Fitting a helical minibinder to a glutathione transferase

A binder for this site on a glutathione transferase from Hyalella azteca faces a mixed surface. Aliphatic and aromatic side chains lie among charged groups and loop backbone, so covering nonpolar surface has to be reconciled with finding partners for polar atoms. All structures and binding outcomes described here are computed, not measured.

Target sequence: MAEGIIGDAMRSIVVLCYNSDFETKKGDFIANIDNTLKKLSKLVGSNNYILGDKVMIVDFVLFETLERYVALVPTCLDSYANLQAFHKRIEDIPSIKKYRSSPEFTKIKDKFNGPMAKFGSGV

Starting binder, with 66 residues and three helices: SLTLEQPKKINKFMRKLIRVYEKEGLKDVKEGYEIMSEKLREFLKEIGLSEEEIEEHLKYFRRYMQ

Modelled complex:
């Protein structure tokens, strides 16, 4: 059983977002959200990126995962200053910032999941 | 190293990769990650990384995802 901390976080929120009982399951997910966020915070630690100073594609997977957690619970990172800093650091990469401020991205900001999702399909 | 000069492709890829999991991994977790790894390799080739760089990204992807 080789389960990565980032993969676990991603699976947990994707499973919730596509659950036919999303509204019923959401409360328990949110009640336990800090179990996941604490592990992600420990993984990042004092590093700029997961591997330190070198940005890797897995950092962008973490970024998109955190986007989903924040979409579900806007205040969930309030106690995790290093996760906030990590997220802002990715968000402020010039090419990322340019795209994410564009009309093309703004139109799809809330459509981060597919159309069959109960959450994040843009409806 | 990863190029950050293609903002649309990078952001689209970040979202697309997780959406591969939703399509395949909700049914079969192992297959979901295998397909995610395949799509990651294709994307990294498209943006011009060398085979050595691609394998490094895949190494850490497997470590933290699987």
């Amino acid at each position: 059983m080789a389960e990565g901390i980032i993969g676990d976080a991603m699976r947990s929120i994707v499973v919730l977002c596509y659950n036919s009982d999303f509204e019923t399951k959401k409360g328990d997910f949110i009640a336990n959200i800090d179990n996941t966020l604490k592990k992600l915070s420990k993984l990042v630690g004092s590093n700029n990126y997961i591997l330190g100073d070198k940005v890797m594609i897995v950092d962008f997977v973490l970024f998109e995962t955190l986007e989903r957690y924040v979409a579900l619970v806007p205040t969930c990172l309030d106690s995790y200053a290093n996760l906030q800093a990590f997220h802002k650091r990715i968000e402020d990469i010039p090419s990322i910032k340019k795209y994410r401020s564009s009309p093309e991205f703004t139109k799809i900001k809330d459509k981060f999941n597919g159309p069959m999702a109960k959450f994040g399909s843009g409806v | 190293s990863l190029t950050l000069e293609q903002p649309k492709k990078i952001n689209k890829f970040m979202r697309k990769l997780i959406r591969v999991y939703e399509k395949e991994g909700l049914k079969d977790v192992k297959e979901g990650y295998e397909i995610m790894s395949e799509k990651l390799r294709e994307f990294l080739k498209e943006i011009g990384l060398s085979e050595e760089e691609i394998e490094e990204h895949l190494k850490y992807f497997r470590r933290y995802m699987q």

Each step changes the working design, the best so far, and is compared with it.

Step 1, K8R/M14H, comes out far behind in the prediction. In the binder's first helix, Lys8 lies against the target's Tyr99 and Glu104, and Met14 against Phe60 and Glu64. Arg8 finds no steady partner and His14 only grazes Glu64. The binder shifts, and its Arg15 loses a salt bridge to Glu64. A polar ring may be a poor substitute for flexible methionine here, though either change could be responsible.

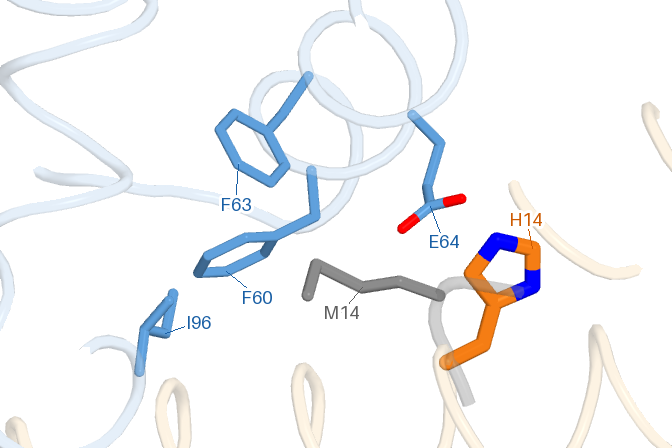
M14H near target Phe60, Phe63, Glu64 and Ile96, with the old side chain gray, the new one orange and target residues blue. Dashes in these pictures mark polar contacts in a single prediction; the description keeps to bonds found in a majority of the models.

Step 2, E34K, leaves the prediction about level. Neither side chain at this second-helix position makes steady contact with the target, which probably explains why reversing the charge matters so little. The starting sequence remains the working design.

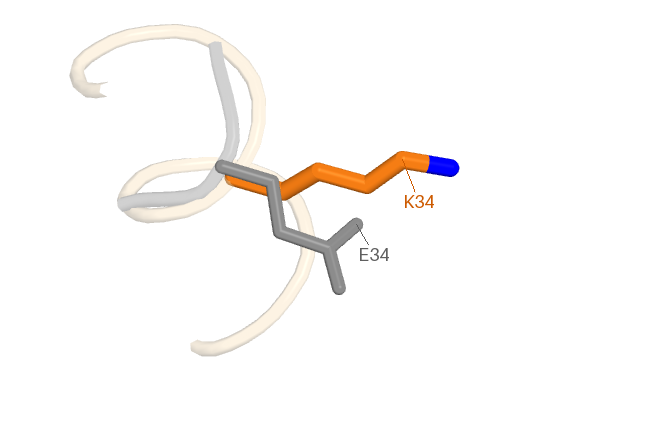
E34K, with no target residue close enough to draw.

With L40A/F61T in step 3, the modelled interaction gets much weaker. Leu40 in the second helix rests on the target's Ile57, and Phe61 in the third brushes Val58. The variant has no reliable docked position. Both replacements remove hydrophobic bulk, which may support the binder's own fold as well as the interface.

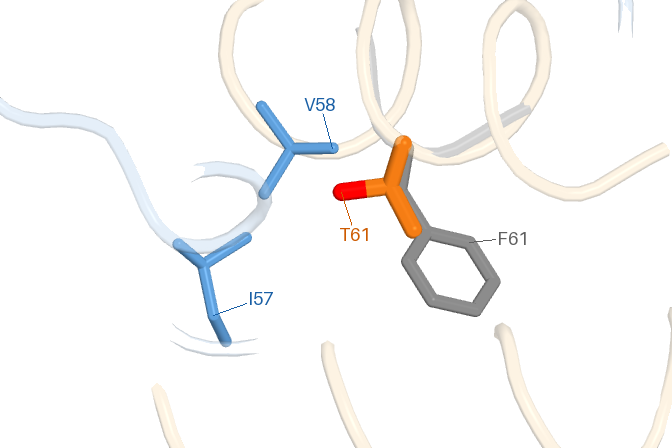
F61T beside target Ile57 and Val58.

Step 4, K8Q/E56D/H57Y, is expected to hurt badly. Besides replacing Lys8, it alters the third helix, where Glu56 forms a salt bridge with the target's Lys54, and His57 lies against Met56 and Ile57 while hydrogen bonding to the Ile57 backbone. Aspartate has less reach and tyrosine needs more room, but the variant's placement is too uncertain to identify a cause.

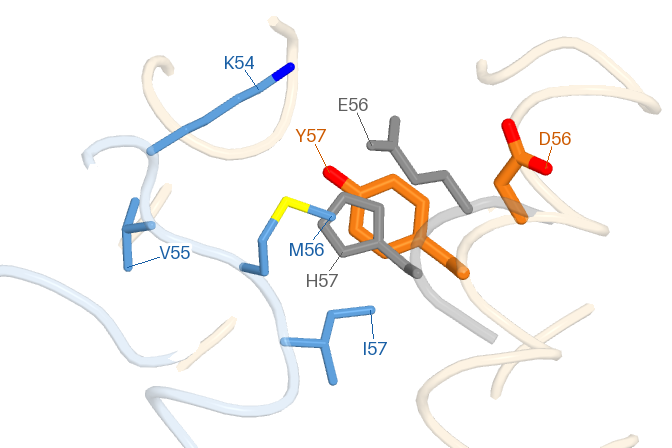
H57Y and E56D beside target Lys54, Val55, Met56 and Ile57.

In step 5, F13N/Y21I/Y64Q is predicted to bind far more weakly. In the first helix, Phe13 meets the target's Ile57, and Tyr21 covers Met10, Arg11 and Val14. Tyr64, in the third, nestles against the target's Ile6, Leu43, Ile50 and Val58, with backbone hydrogen bonds to Ile5, Ile6 and Gly7. Without these aromatic rings no dependable complex emerges, and their separate contributions are unresolved.

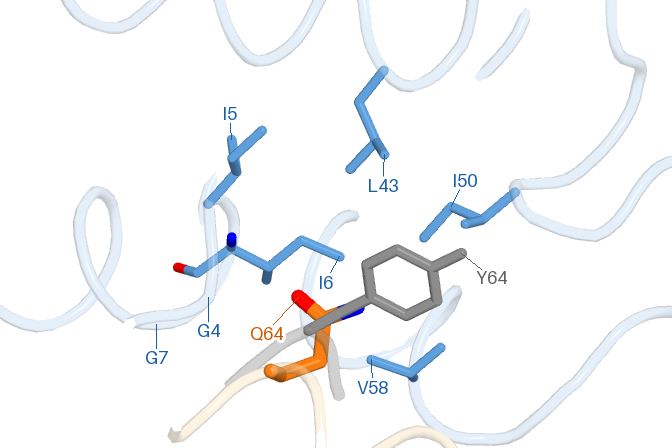
Y64Q laid onto the earlier pose, among target Gly4, Ile5, Ile6, Gly7, Leu43, Ile50 and Val58.

Step 6, L40Q, falls far behind in the prediction. This single change replaces the leucine touching the target's Ile57 with a polar amide, and the binder no longer docks convincingly. Together with the alanine variant, it suggests that position 40 needs a side chain that is both sizeable and nonpolar.

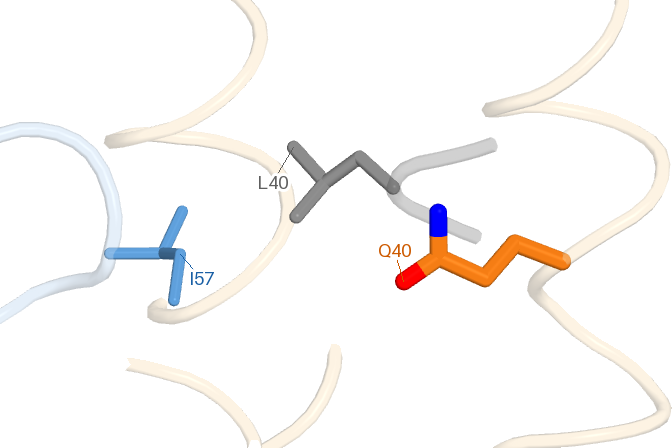
L40Q laid onto the earlier pose, beside target Ile57.

R15F/E56D/M65E, in step 7, makes the modelled interaction much weaker. Arg15 in the first helix pairs with the target's Glu64, lies against Phe112 and hydrogen bonds to the backbone of Ile108 and Lys109. Phenylalanine cannot supply those polar bonds. The variant also shortens the binder's Glu56 and puts a charge at position 65, where methionine touches the target's Ile6, Gly7, Met10 and Val61. No trustworthy arrangement remains to separate these effects.

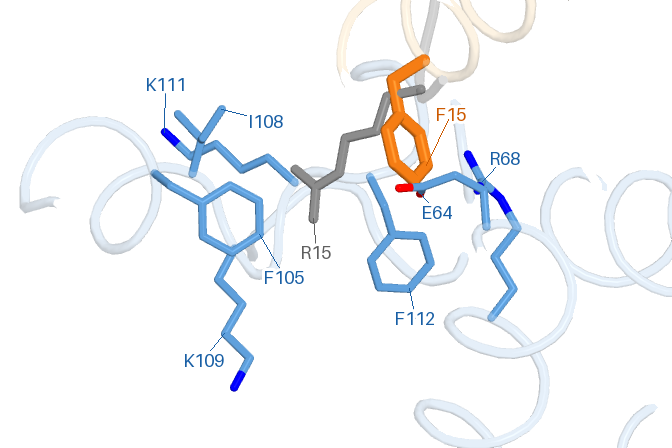
R15F laid onto the earlier pose, near target Glu64, Arg68, Phe105, Ile108, Lys109 and Phe112.

Step 8, N11M/I18V, comes out ahead in the prediction. Both changes are in the first helix. Asn11 lies against the target's Tyr99 and Phe105, whereas Met11 reaches Phe60, Phe63 and Ile96, a hydrophobic cluster suited to its flexible nonpolar chain. Val18 keeps isoleucine's contacts with the target's Met10 and Arg68 but gives up Glu64. Methionine is the likelier source of the gain, although it is not tested alone. Both changes enter the working design.

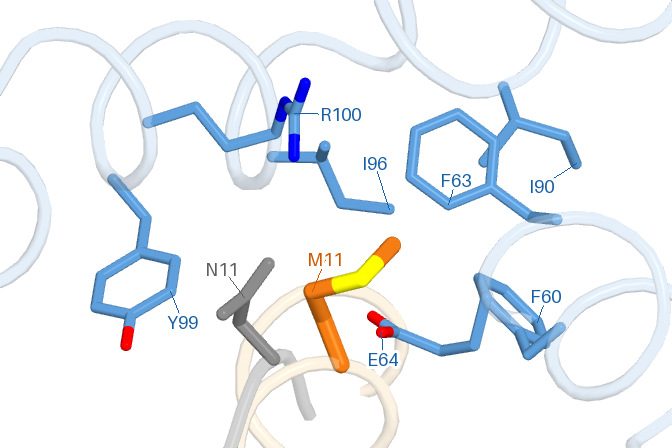
N11M among target Phe60, Phe63, Glu64, Ile90, Ile96, Tyr99 and Arg100.

Step 9, R19K/L44H, is expected to hurt considerably. Arg19 in the first helix touches the target's loop at Gly114, where lysine makes no lasting contact. His44 in the second helix still meets the target's Ile57, as leucine does, but brings polar atoms to a nonpolar partner. The binder's Tyr21 and His57 also lose packing, so the disturbance appears to spread.

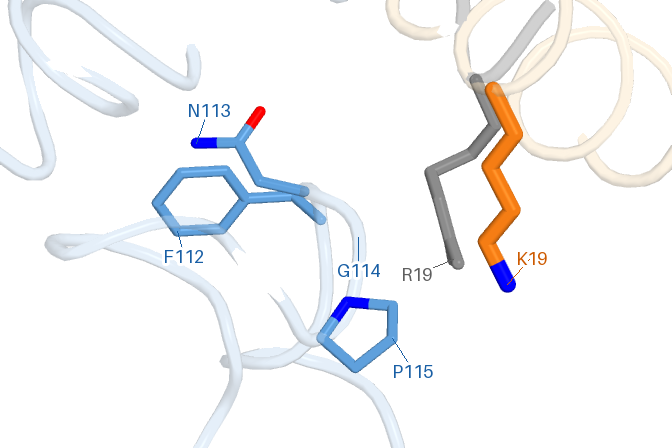
R19K near target Phe112, Asn113, Gly114 and Pro115.

In step 10, V29A/H57N makes little difference to the prediction. Ala29 in the second helix retains only a trace of valine's contact with the target's Arg11. Asn57 reproduces histidine's packing on the target's Met56 and Ile57, and its hydrogen bond to the Ile57 backbone. A compact polar side chain seems sufficient there. Neither change is kept.

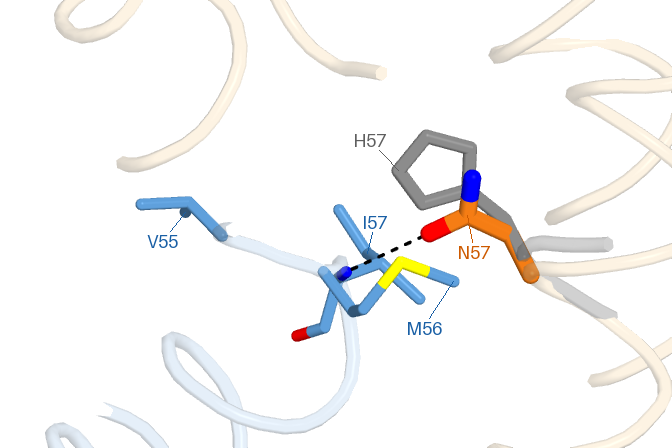
H57N beside target Val55, Met56 and Ile57.

With M65T in step 11, the modelled interaction gets stronger. Near the end of the third helix, methionine's contacts with the target's Ile6, Gly7, Met10 and Val61 give way to a hydrogen bond from the Thr65 backbone to Arg11. Elsewhere, the binder's Glu22 gains contact with the target's Gly114 and a hydrogen bond to the Met116 backbone. A smaller, uncharged residue may let the binder settle differently. Thr65 is carried forward.

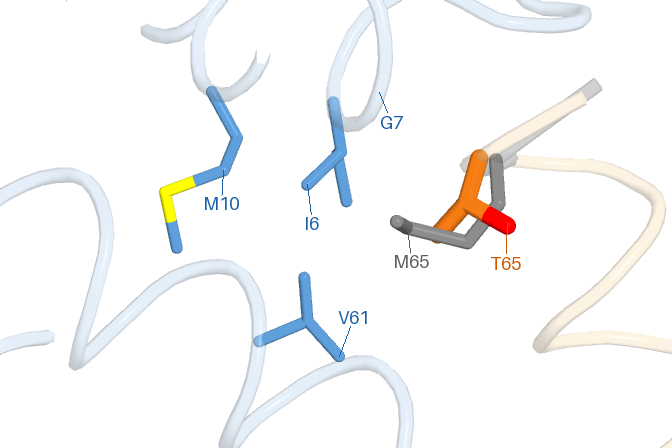
M65T near target Ile6, Gly7, Met10 and Val61.

Step 12, R19N/Y64N/T65K, is predicted to bind much more weakly. Asn19 only skims the target loop that arginine touches, and Lys65 loses the bond to the target's Arg11. Asn64 abandons both the hydrophobic pocket and the backbone hydrogen bonds of tyrosine, meeting the target's Met1 and Glu3 instead. As in step 5, this suggests that the ring anchors the third helix, though other changes again accompany its removal.

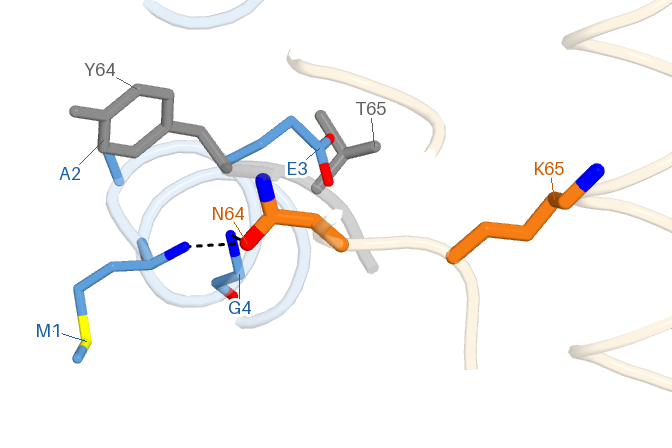
Y64N and T65K near target Met1, Ala2, Glu3 and Gly4, with the old binder laid onto the new pose.

L4E/V18I, in step 13, is expected neither to help nor to hurt. At the start of the first helix, Glu4 keeps leucine's backbone hydrogen bond to the target's Ser95. Ile18 packs against the target's Met10, Glu64 and Arg68, where valine now makes only glancing contacts, but the binder's Glu22 loses its hold on Gly114 and Met116. These effects may offset each other, and the working design stands.

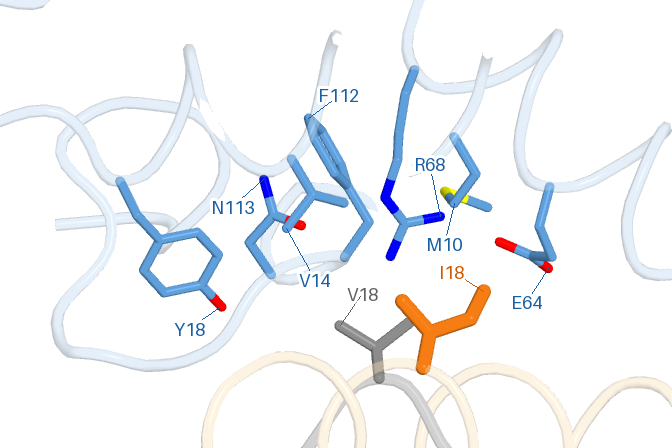
V18I among target Met10, Val14, Tyr18, Glu64, Arg68, Phe112 and Asn113.

Step 14, M11R/V18R/R63L, comes out behind in the prediction. Arg11 leaves the target's cluster of Phe60, Phe63 and Ile96 for Tyr99, and the binder shifts. Arg18 gains a salt bridge to the target's Glu64 and a hydrogen bond to the Lys109 backbone, while Leu63 in the third helix preserves a backbone bond to Gly4. The new polar contacts apparently cannot make up for the lost hydrophobic packing.

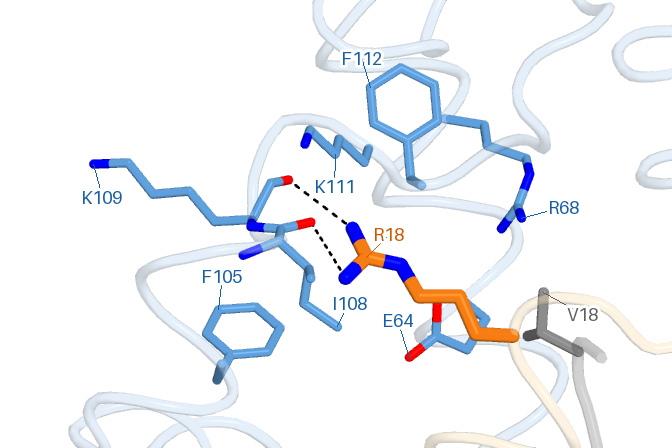
V18R near target Glu64, Arg68, Phe105, Lys109 and Phe112, with the old binder laid onto the new pose.

Step 15, L4E/K8E, leaves predicted binding essentially unchanged. Glu4 again keeps the backbone bond to the target's Ser95, and Glu8 lies against Ser95 and Tyr99 much as lysine does. A positive charge at position 8 therefore seems dispensable in this setting. The pair is not adopted.

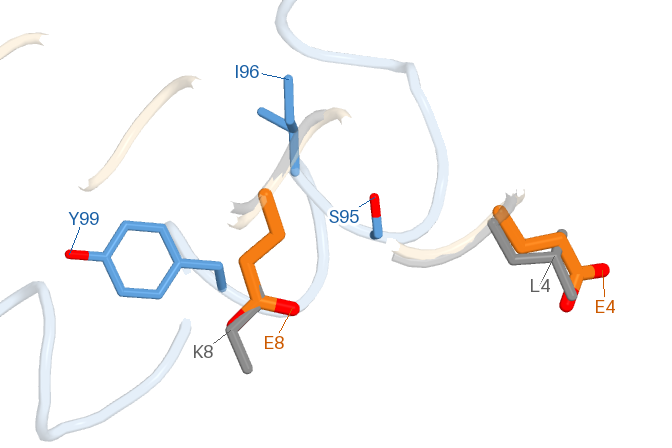
K8E and L4E beside target Ser95, Ile96 and Tyr99.

In step 16, P7S/R19Q makes the modelled interaction weaker. Pro7 in the first helix touches the target's Phe60, Ile93 and Ile96, and the small, polar serine retains only Ile96. Gln19 loses arginine's contact with the target's Gly114. Either loss could account for the result.

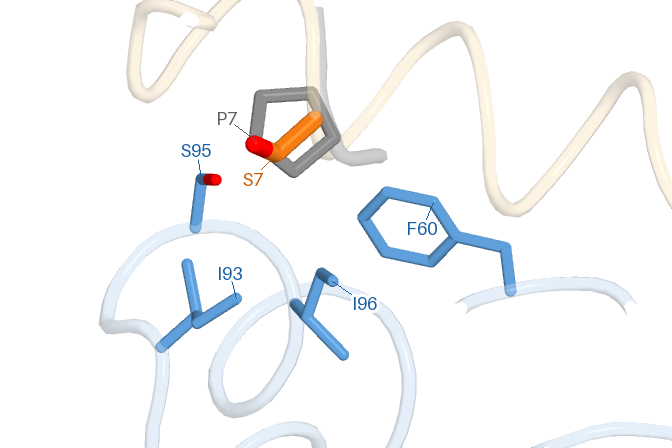
P7S near target Phe60, Ile93, Ser95 and Ile96.

F13A, in step 17, is expected to hurt. By now Phe13 has no steady target contact, and alanine has none either, so direct contacts do not explain the outcome. The binder's Arg19 and Glu22 both lose contact with the target's loop around Gly114. The ring may help hold the binder's helices in position.

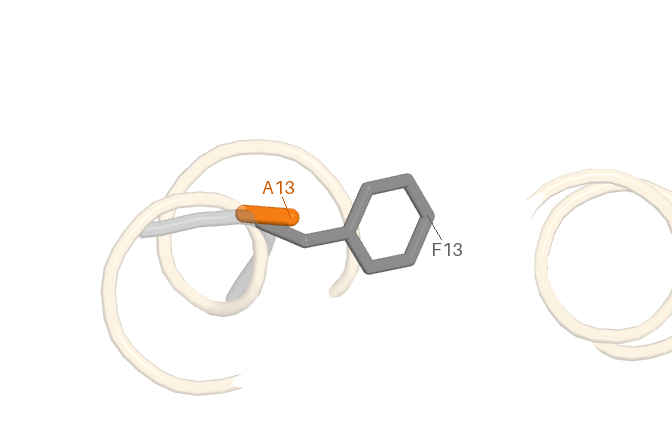
F13A, with no target residue close enough to draw.

In step 18, L4E/P7L/Y21M is predicted to bind more tightly. Leu7 keeps proline's contacts with the target's Phe60 and Ile93 and trades Ile96 for Val55. Glu4 now packs against the target's Pro94 and Ser95 and adds hydrogen bonding to Ser95. Met21 gives up tyrosine's contact with the target's Val14, while the binder's Arg15 gains salt bridges to Glu64 and Glu67. Since L4E brings no net gain in its earlier pairings, Leu7 may help reseat the first helix, but no change is isolated. All three join the working design.

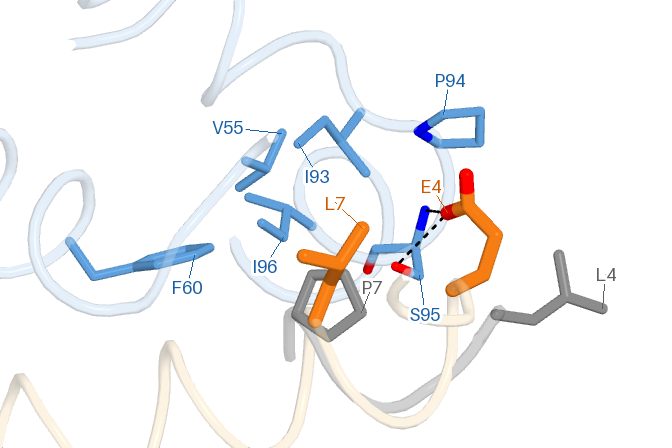
P7L and L4E among target Val55, Phe60, Ile93, Pro94, Ser95 and Ile96.

Step 19, E22Q/E56K, falls behind in the prediction. Gln22, late in the first helix, keeps a hydrogen bond to the target's Tyr18 and adds one to Asn113, but loses glutamate's contacts with Gly114, Pro115 and Met116. Lys56 still touches the target's Met56 but cannot form a salt bridge with Lys54. Either acidic group may matter, and both are retained.

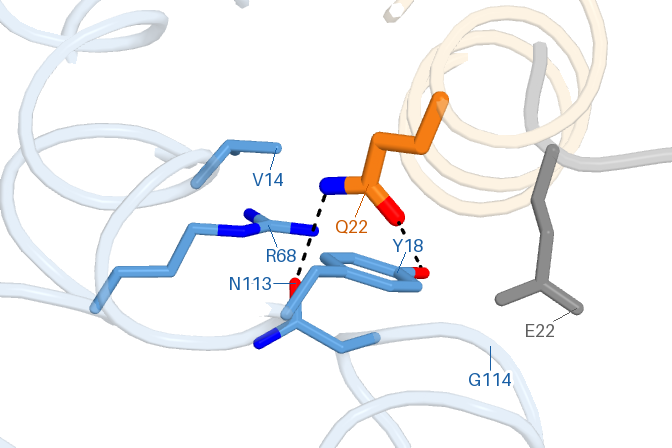
E22Q near target Val14, Tyr18, Arg68, Asn113 and Gly114, with the old binder laid onto the new pose.

The best design overall carries L4E/P7L/N11M/I18V/Y21M/M65T and comes out far ahead of the starting binder in the prediction.

Final sequence: SLTEEQLKKIMKFMRKLVRVMEKEGLKDVKEGYEIMSEKLREFLKEIGLSEEEIEEHLKYFRRYTQ

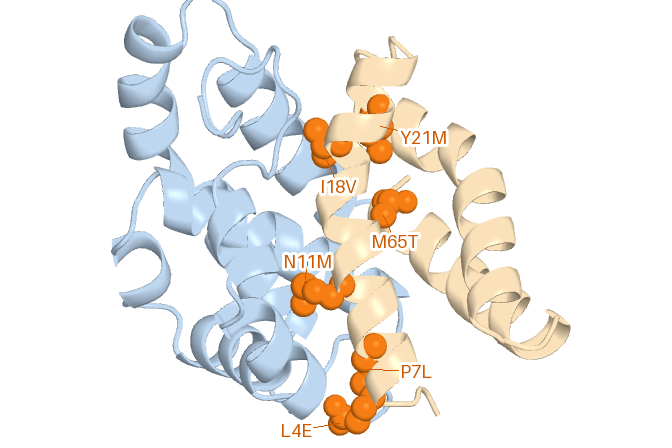
The final complex, with the target pale blue, the binder pale orange and side chains that differ from the start as orange spheres.

For this target, the predictions favor a hydrophobic centre with well-placed polar groups around it. Nonpolar side chains at binder positions 7, 11 and 14, here leucine and two methionines, cover the target's Phe60 and its neighbours. Leu40 and Leu44 meet the target's Ile57, and Tyr64 occupies the pocket formed by Ile6, Leu43, Ile50 and Val58. Phe13 is worth keeping even without direct contact, and a small, uncharged threonine is preferred to methionine at position 65.

Around this centre, the favored design pairs Arg15 with the target's Glu64 and Glu67, Glu56 with Lys54, Glu22 with Tyr18 and the Met116 backbone, and Glu4 with Ser95. Arg19 rests against the target's Gly114, and binder position 57 accepts histidine or asparagine for hydrogen bonding to the target's backbone. Positions 8 and 34 appear to tolerate charge reversal. The predictions discourage polar or undersized residues in the hydrophobic centre, removal of the ring at position 64, and loss of the charged partners at the edge. The evidence is most direct for positions 13, 34, 40 and 65, which are each changed alone.